# Tuning an antibody Fv against a RelE/ParE family toxin

The surface this antibody covers combines a helix bearing phenylalanine, arginine and lysines, a neighboring sheet with a tryptophan among aliphatic and charged residues, and a helical stretch near the C-terminus. It belongs to a bacterial RelE/ParE family toxin from a type II toxin-antitoxin system. Every structure and effect described here is a computed prediction, with no binding measurements behind it.

Target: MIYQVKITPFANRASKKFSPEVKKAAKAALKELAKNPYLGKELQAELSGFWSYKFLRYRIIFKADTQKKAVIVWAVGHRRDIYEAFGGHLLSLSSED

Starting Fv: VH: QVQLQESGPGLVKPSETLSLTCTVSGFSISNSIWHWVRQAPGKGLEWLGVIDGDRDTEYNTPFTSRLTISVDTSKNQFSLKLSSVTAADTAVYYCAREGFLVFDHWGQGTLVTVSS VL: EIVLTQSPDFQSVTPKEKVTITCRASQSAYFILHWYQQKPDQSPKLLIKHGTTLASGIPSRFSGSGSGTDFTLTINSLEAEDAATYYCQQALEEPLTFGQGTKLEIK

Computed backbone of the complex, before any changes:
Amino acid sequence: MIYQVKITPFANRASKKFSPEVKKAAKAALKELAKNPYLGKELQAELSGFWSYKFLRYRIIFKADTQKKAVIVWAVGHRRDIYEAFGGHLLSLSSED
Amino acid sequence: QVQLQESGPGLVKPSETLSLTCTVSGFSISNSIWHWVRQAPGKGLEWLGVIDGDRDTEYNTPFTSRLTISVDTSKNQFSLKLSSVTAADTAVYYCAREGFLVFDHWGQGTLVTVSS
Amino acid sequence: EIVLTQSPDFQSVTPKEKVTITCRASQSAYFILHWYQQKPDQSPKLLIKHGTTLASGIPSRFSGSGSGTDFTLTINSLEAEDAATYYCQQALEEPLTFGQGTKLEIK
């Protein structure tokens, strides 16, 4: 049972800036999420319904659609930078940045 | 407070290049993602393209051969050039900031008329 | 390319009544669909982001629902200032696309 991974333009644009090593790790992380999206951690409060998956010092912010078997990647970025990339803050899920 | 302001000529002759600038205040242009959107008179909104602080761009398919979006970080501005214009390019042009996949700030818009 | 089709194109409504505007996507946009309000001679203004989240400063009489291919903007107890054109917009994939718009007038 494999989920389809959909990368939003926001996430794709961020990933273009990753080093080759980080891109490779991100691709591997997405492959694992495609097999089992519940490997991530569910976010709370105003981010309820979003999930986070950690790889290296980076995070993938996603939502899974279990009916359509899709993982929608909303954002991906370094733990330090994720706050600025969102404008509304998703910093390690504390977001009240 | 983030503010965006479009500027440029309101009249452009057919076959020439339409050139607009968006001046951003209250926020560093290097830290966000910037779009151009247009609206022909009486018509709906049309996405033109996007640029980020690292100058990565994407353009809507019909415009890939004619559109250039660029950034000048020293002036906190980003710009649009659309070459070989026709009357079909007459529109109000908006610059906009993207915050987490949404256009959360818009300029006031500037009408550009393409006419002989 | 994801085509967004709004319904209706135009609606004349009485103040205090409930208004429903729909947006249908040609393929799933999941939850990455937004609603904007545009008054004459003004720029668009964000109302609803990511399907259901009310934008900052927007009155609670506005709400969004739906996911996938069918989305709804609802205005509970319409006010005169809500006369405007409303657009849905998807950001799941480039090119970013807008619906054709729904114009609301007050009777």

Numbering is sequential along each chain and follows no antibody scheme. Antibody residues are labeled heavy or light, and each variant is made from and compared with the running best, initially the starting Fv.

## 1. Heavy I33T

Heavy I33T is predicted to destabilize the complex. The CDR-H1 isoleucine rests against target F10, and threonine offers that ring a smaller, more polar partner. Weaker hydrophobic packing is a plausible cause, though the variant cannot be placed reliably on the target.

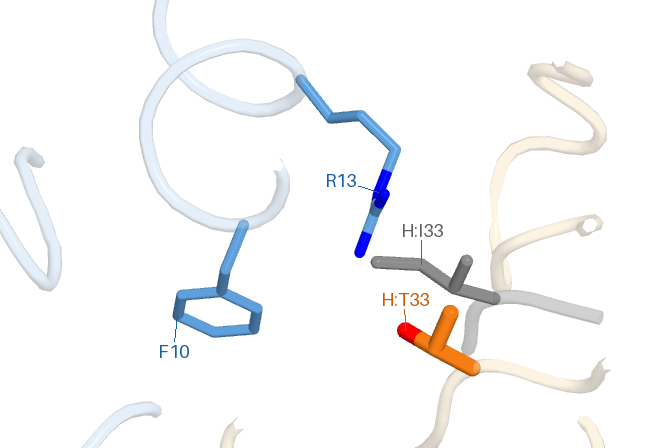
Heavy I33T beside target F10 and R13, with the old side chain in gray, the new one in orange and target residues in blue. Only one of the repeated predictions is pictured each time, with dashes for its possible hydrogen bonds; some don't hold up in repeat predictions, and the text doesn't count them.

## 2. Heavy F100L

With heavy F100L, predicted binding is reduced. This CDR-H3 phenylalanine sits among target F10, W74, F86 and L90, a largely aromatic cluster. No dependable bound structure emerges for leucine, but it presumably fills that space less well than a broad, flat ring.

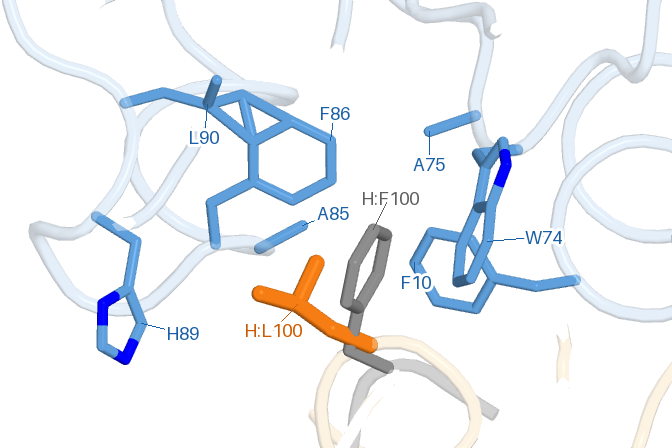
Heavy F100L with target residues including F10, W74, F86 and L90.

## 3. Light Y30F

Light Y30F is expected to reduce affinity. In CDR-L1, the tyrosine lies across target D65, K68, A70 and I72, a mix of charged and nonpolar side chains. Only the hydroxyl is removed, which suggests that a polar tip suits this patch. However, no hydrogen bond is modelled for it, and the phenylalanine's contacts are uncertain.

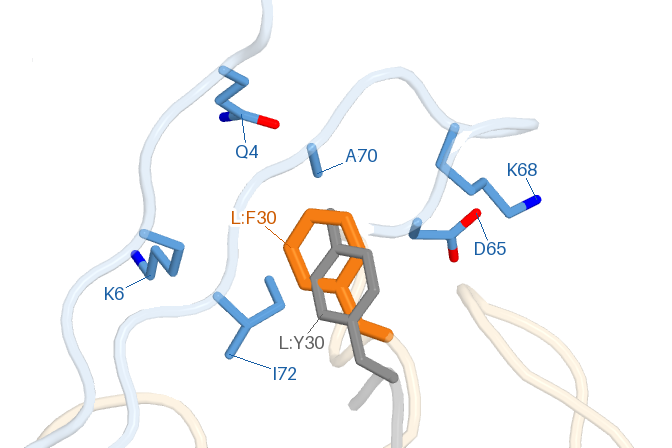
Light Y30F near target D65, K68, A70 and I72.

## 4. Heavy D52N/D56I and light L96I

Together, heavy D52N/D56I and light L96I are predicted to destabilize the complex. In CDR-H2, heavy D52 contacts target R13 and forms a salt bridge with target K17, while heavy D56 grazes target K16 and K17. Light L96, in CDR-L3, has no consistent contact. Removing negative charge beside a basic helix is a likely cost, but the mutations are not separated and the new binding geometry is unresolved.

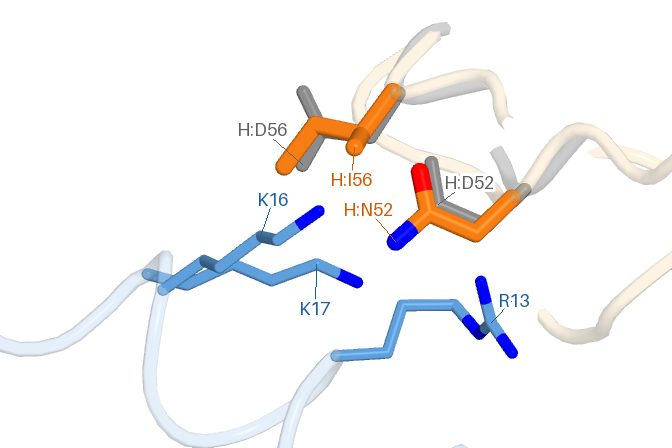
Heavy D52N/D56I overlaid on the earlier design's pose, with target R13, K16 and K17.

## 5. Light E94Y

Light E94Y is expected to enhance affinity, and this variant becomes the running best. The CDR-L3 glutamate touches target P9 and pairs with the charge of target R13. Tyrosine keeps both partners, now hydrogen bonding to the arginine, and its ring probably makes a better surface for the proline. Elsewhere, heavy D52 gains a salt bridge to target R13, while heavy E58 loses its bridge to target K16.

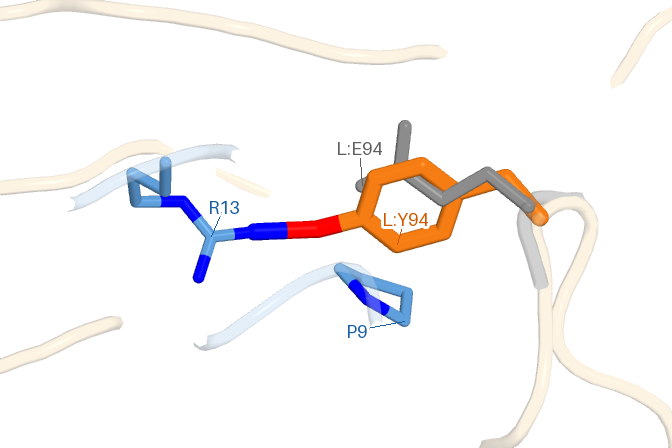
Light E94Y with target P9 and R13.

## 6. Light Y94R

Predicted binding is sharply reduced by light Y94R. It removes the ring that meets target P9 and would put a positive charge beside target R13. Repulsion is a reasonable inference, although there is no trustworthy model of this complex.

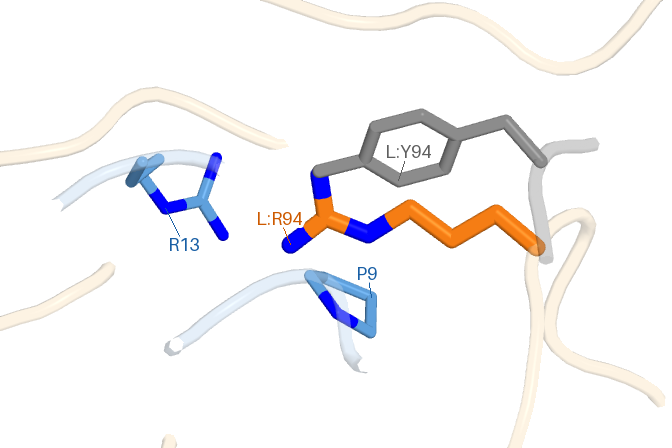
Light Y94R beside target P9 and R13.

## 7. Heavy V50Y/E98Q/F100V

Heavy V50Y/E98Q/F100V is predicted to destabilize the complex severely. In the running best, heavy V50 only brushes target R13, as heavy E98 does target F10, whereas heavy F100 engages target F10, F50, W74 and F86. Losing that ring echoes variant 2, but the added bulk in CDR-H2 or the lost charge in CDR-H3 could also contribute. The new contacts cannot be assigned.

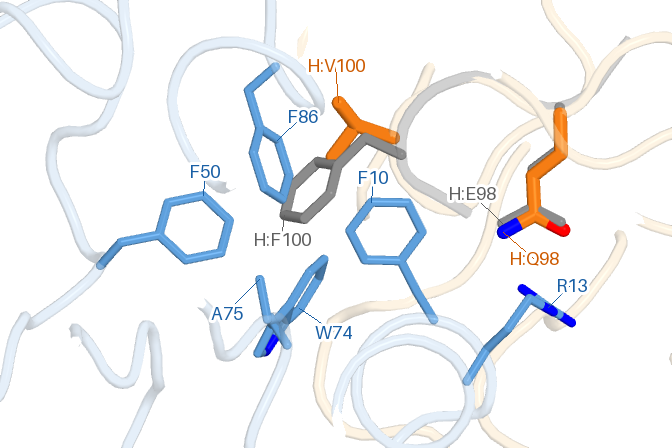
Heavy E98Q/F100V superimposed on the earlier design's pose, with target F10, F50, W74 and F86.

## 8. Light Y94I

Light Y94I is expected to reduce affinity greatly. Isoleucine might still touch target P9, but its side chain cannot hydrogen bond to target R13. Its placement is uncertain, yet the series suggests that this site needs a partner for the target arginine, which glutamate and tyrosine both supply.

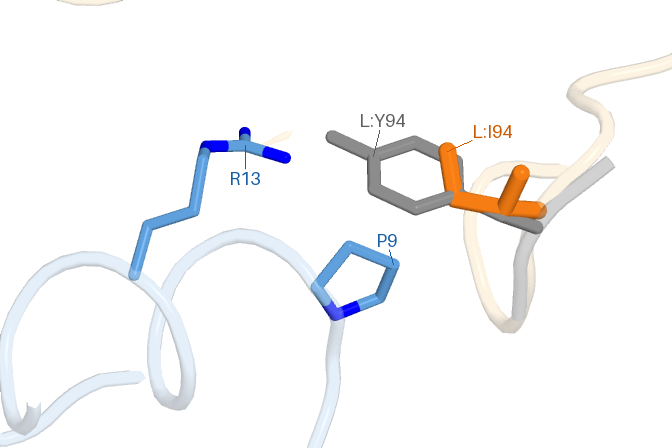
Light Y94I next to target P9 and R13.

## 9. Heavy F100Y and light L92Y/Y94D

For heavy F100Y with light L92Y/Y94D, predicted binding is much reduced. A hydroxyl is added at the target's aromatic cluster, a larger ring replaces a leucine that skims target K6 through P9 and I72, and a short aspartate replaces the tyrosine that reaches target R13. Any of these could hurt, and without a reliable structure the cause stays open.

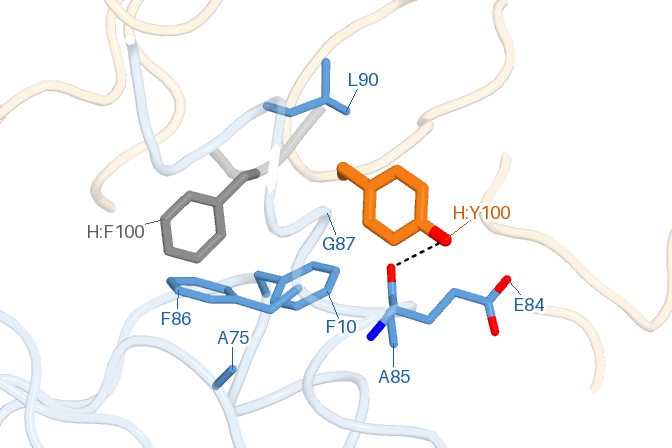
Heavy F100Y with target residues including F10, A85, F86 and L90.

## 10. Light F31W

Light F31W is predicted to stabilize the complex substantially and joins light E94Y in the running best. The CDR-L1 phenylalanine covers target K63 and W74. Tryptophan keeps these contacts and extends to target D65 and I72. The larger indole seems to cover the sheet more fully, outweighing the loss of contact between heavy L101 and target W74.

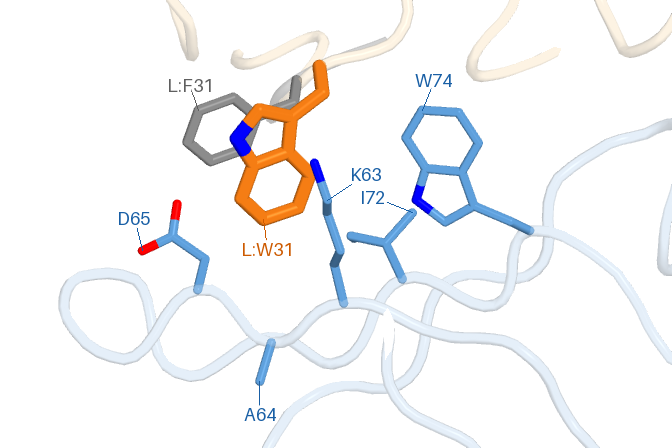
Light F31W with target K63, A64, D65, I72 and W74.

## 11. Light Y30S

Light Y30S is expected to reduce affinity. Tyrosine now spans target K6, D65, K68, A70 and I72, of which serine retains only I72. Light K49 picks up target S94 and light L92 picks up target K6, while heavy I33 loses target F10. Read alongside variant 3, this suggests that neither a ring nor a hydroxyl alone replaces tyrosine.

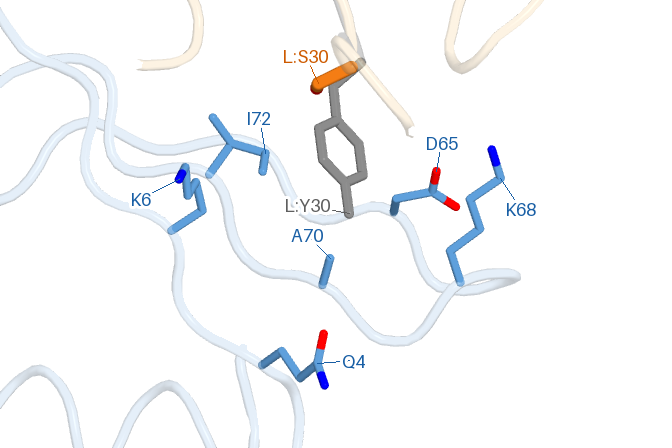
Light Y30S near target K6, D65, K68, A70 and I72.

## 12. Light I32V

Light I32V leaves predicted binding essentially unchanged, so it is not kept. Either CDR-L1 side chain reaches target W74, making the extra carbon look dispensable. Nearby, heavy L101 regains target W74, light W31 adds target A64 and light H50 adds target F50, while heavy F100 loses target H89.

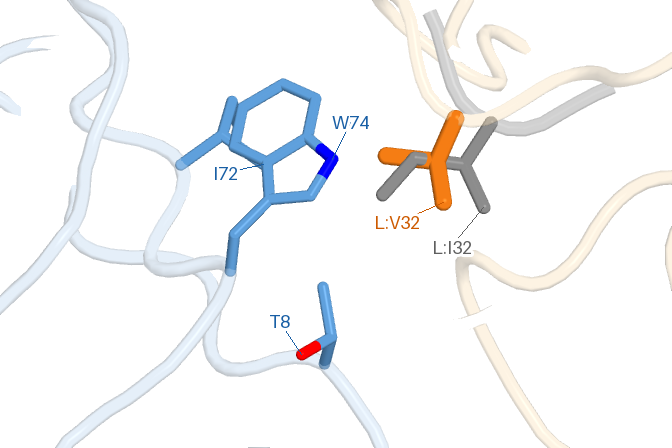
Light I32V with target T8, I72 and W74.

## 13. Light A91Y

Predicted binding is about the same with light A91Y, and the running best stands. The CDR-L3 alanine hardly reaches target P9, whereas tyrosine settles against it. Heavy L101 also regains target W74, but heavy I33 loses target F10, so the gains and the loss may cancel.

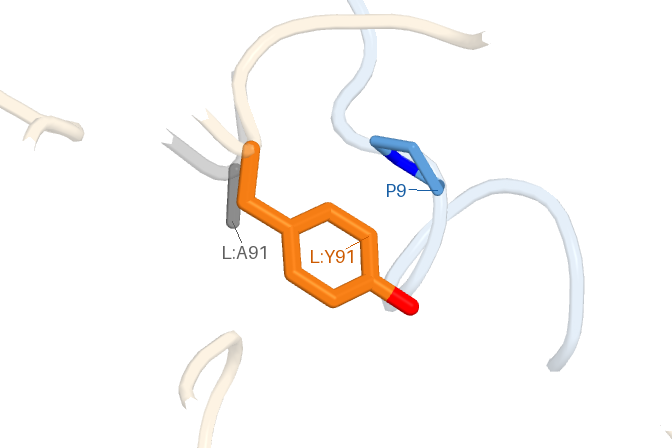
Light A91Y beside target P9.

## 14. Light L92V

Light L92V is predicted to destabilize the complex markedly. This CDR-L3 leucine makes only glancing contact with target K6, I7, T8, P9 and I72, and the variant yields no convincing bound arrangement. The contacts do not explain so large an effect; perhaps leucine helps shape the light-chain loops.

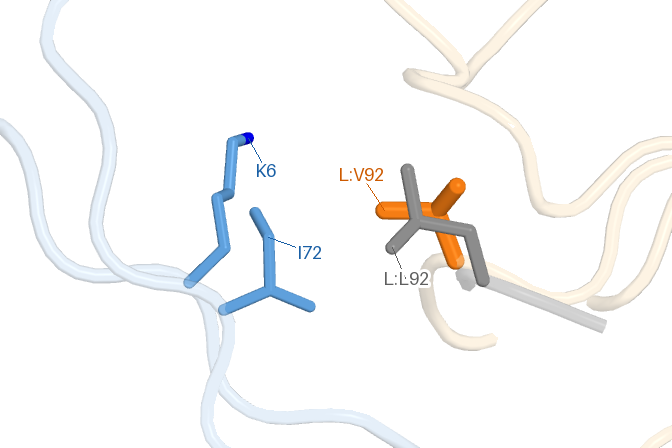
Light L92V with target K6 and I72.

## 15. Heavy G99T/F100W and light I32V

Predicted binding is improved by heavy G99T/F100W with light I32V, and all three enter the running best. Heavy T99 meets target F86, where glycine has no lasting contact. Heavy F100 touches target F10, F86 and H89, while its replacement contacts target F10, L47, I61, W74, A85 and F86. Light V32 stays on target W74.

The Fv also shifts on the target, bringing heavy L101 to target W74, light W31 to target A64 and light H50 to target F50. Those contacts also appear with light I32V alone, without a predicted gain. Fuller packing by CDR-H3 is therefore the likelier explanation, though neither heavy mutation can be credited individually.

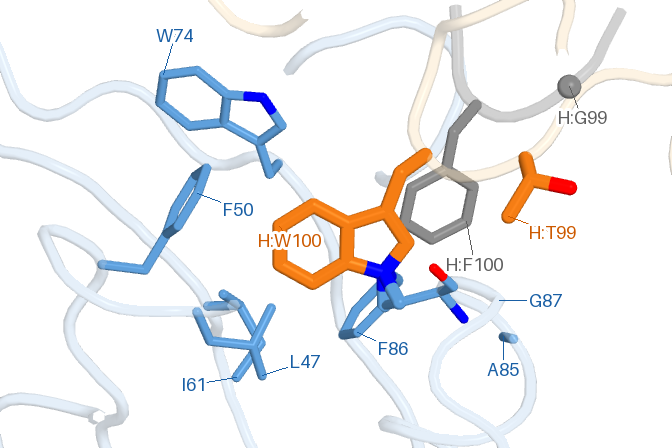
Heavy G99T/F100W among target L47, F50, I61, W74, A85 and F86.

## 16. Heavy I33Y

Heavy I33Y is expected to reduce affinity by a large margin. Isoleucine and tyrosine both touch target F10 and R13, so the contacts alone give no reason. Since threonine also fares poorly, the site may prefer a medium-sized nonpolar side chain.

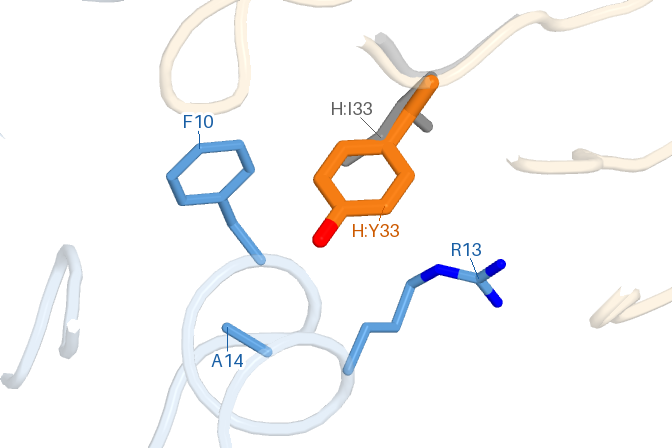
Heavy I33Y with target F10, R13 and A14.

## 17. Heavy N31R

With heavy N31R, predicted binding is effectively unchanged, and the mutation is not carried forward. The CDR-H1 asparagine has no stable target partner, while arginine forms a salt bridge with target E84. The cost of desolvating the charges and ordering a long side chain may offset that attraction.

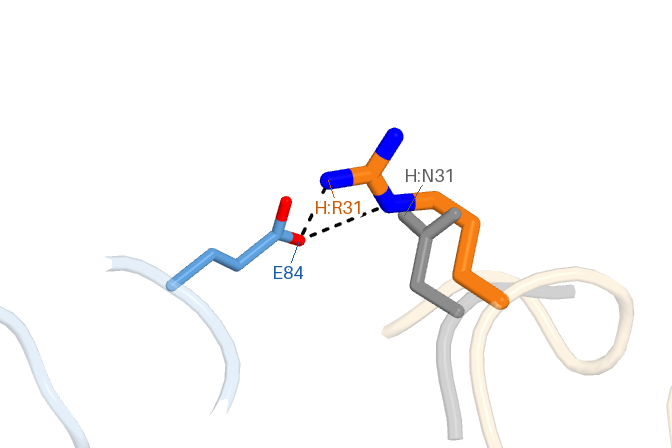
Heavy N31R and target E84.

## 18. Heavy D54Y

Heavy D54Y is predicted neither to stabilize nor to destabilize the complex appreciably, so the running best is retained. Tyrosine at this CDR-H2 site still lies against target K17 but gives up the salt bridge. The bridges from heavy D52 to target K17 and heavy D56 to target R13 also disappear, as does the contact of light W31 with target I72. Why these losses cost so little is not evident from the contacts.

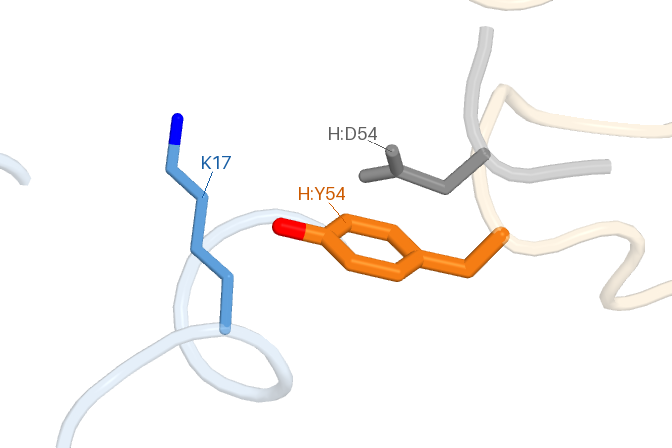
Heavy D54Y beside target K17.

## The overall best and what the predictions favor

The overall best is variant 15, which carries heavy G99T/F100W and light F31W/I32V/E94Y. Its predicted binding is greatly improved over the starting Fv, and its interface is modelled with confidence.

Final Fv: VH: QVQLQESGPGLVKPSETLSLTCTVSGFSISNSIWHWVRQAPGKGLEWLGVIDGDRDTEYNTPFTSRLTISVDTSKNQFSLKLSSVTAADTAVYYCARETWLVFDHWGQGTLVTVSS VL: EIVLTQSPDFQSVTPKEKVTITCRASQSAYWVLHWYQQKPDQSPKLLIKHGTTLASGIPSRFSGSGSGTDFTLTINSLEAEDAATYYCQQALEYPLTFGQGTKLEIK

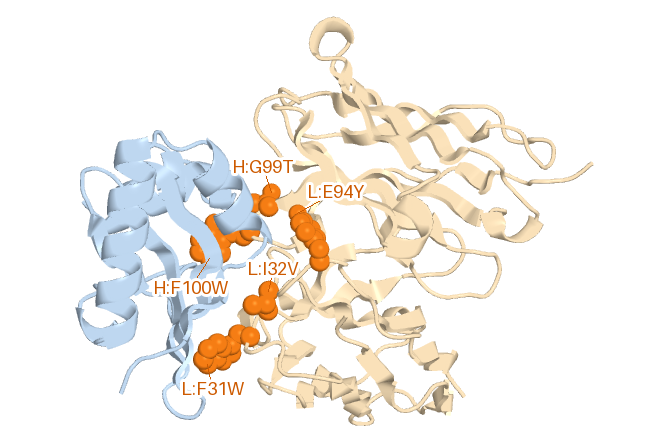
The whole final complex, with the target in pale blue, the antibody in pale orange and side chains that differ from the start as orange spheres.

The predictions favor large aromatic side chains around target W74: tryptophan at light 31 across the sheet, and tryptophan at heavy 100, tested only alongside heavy T99 and light V32, in the cluster around target F10 and F86. Heavy L101 and light H50 add to this packing, and light 32 accepts isoleucine or valine. Tyrosine is preferred where nonpolar surface adjoins charge, at light 30 over target D65, K68 and I72, and at light 94 against target P9 and R13. Aspartates at heavy 52 and 56 complement the basic helix, while heavy 54 tolerates tyrosine.

The predictions disfavor smaller aliphatic residues at heavy 100, phenylalanine or serine at light 30, and arginine or isoleucine at light 94. They also favor keeping isoleucine at heavy 33 and leucine at light 92, even though that leucine makes little direct contact with the target.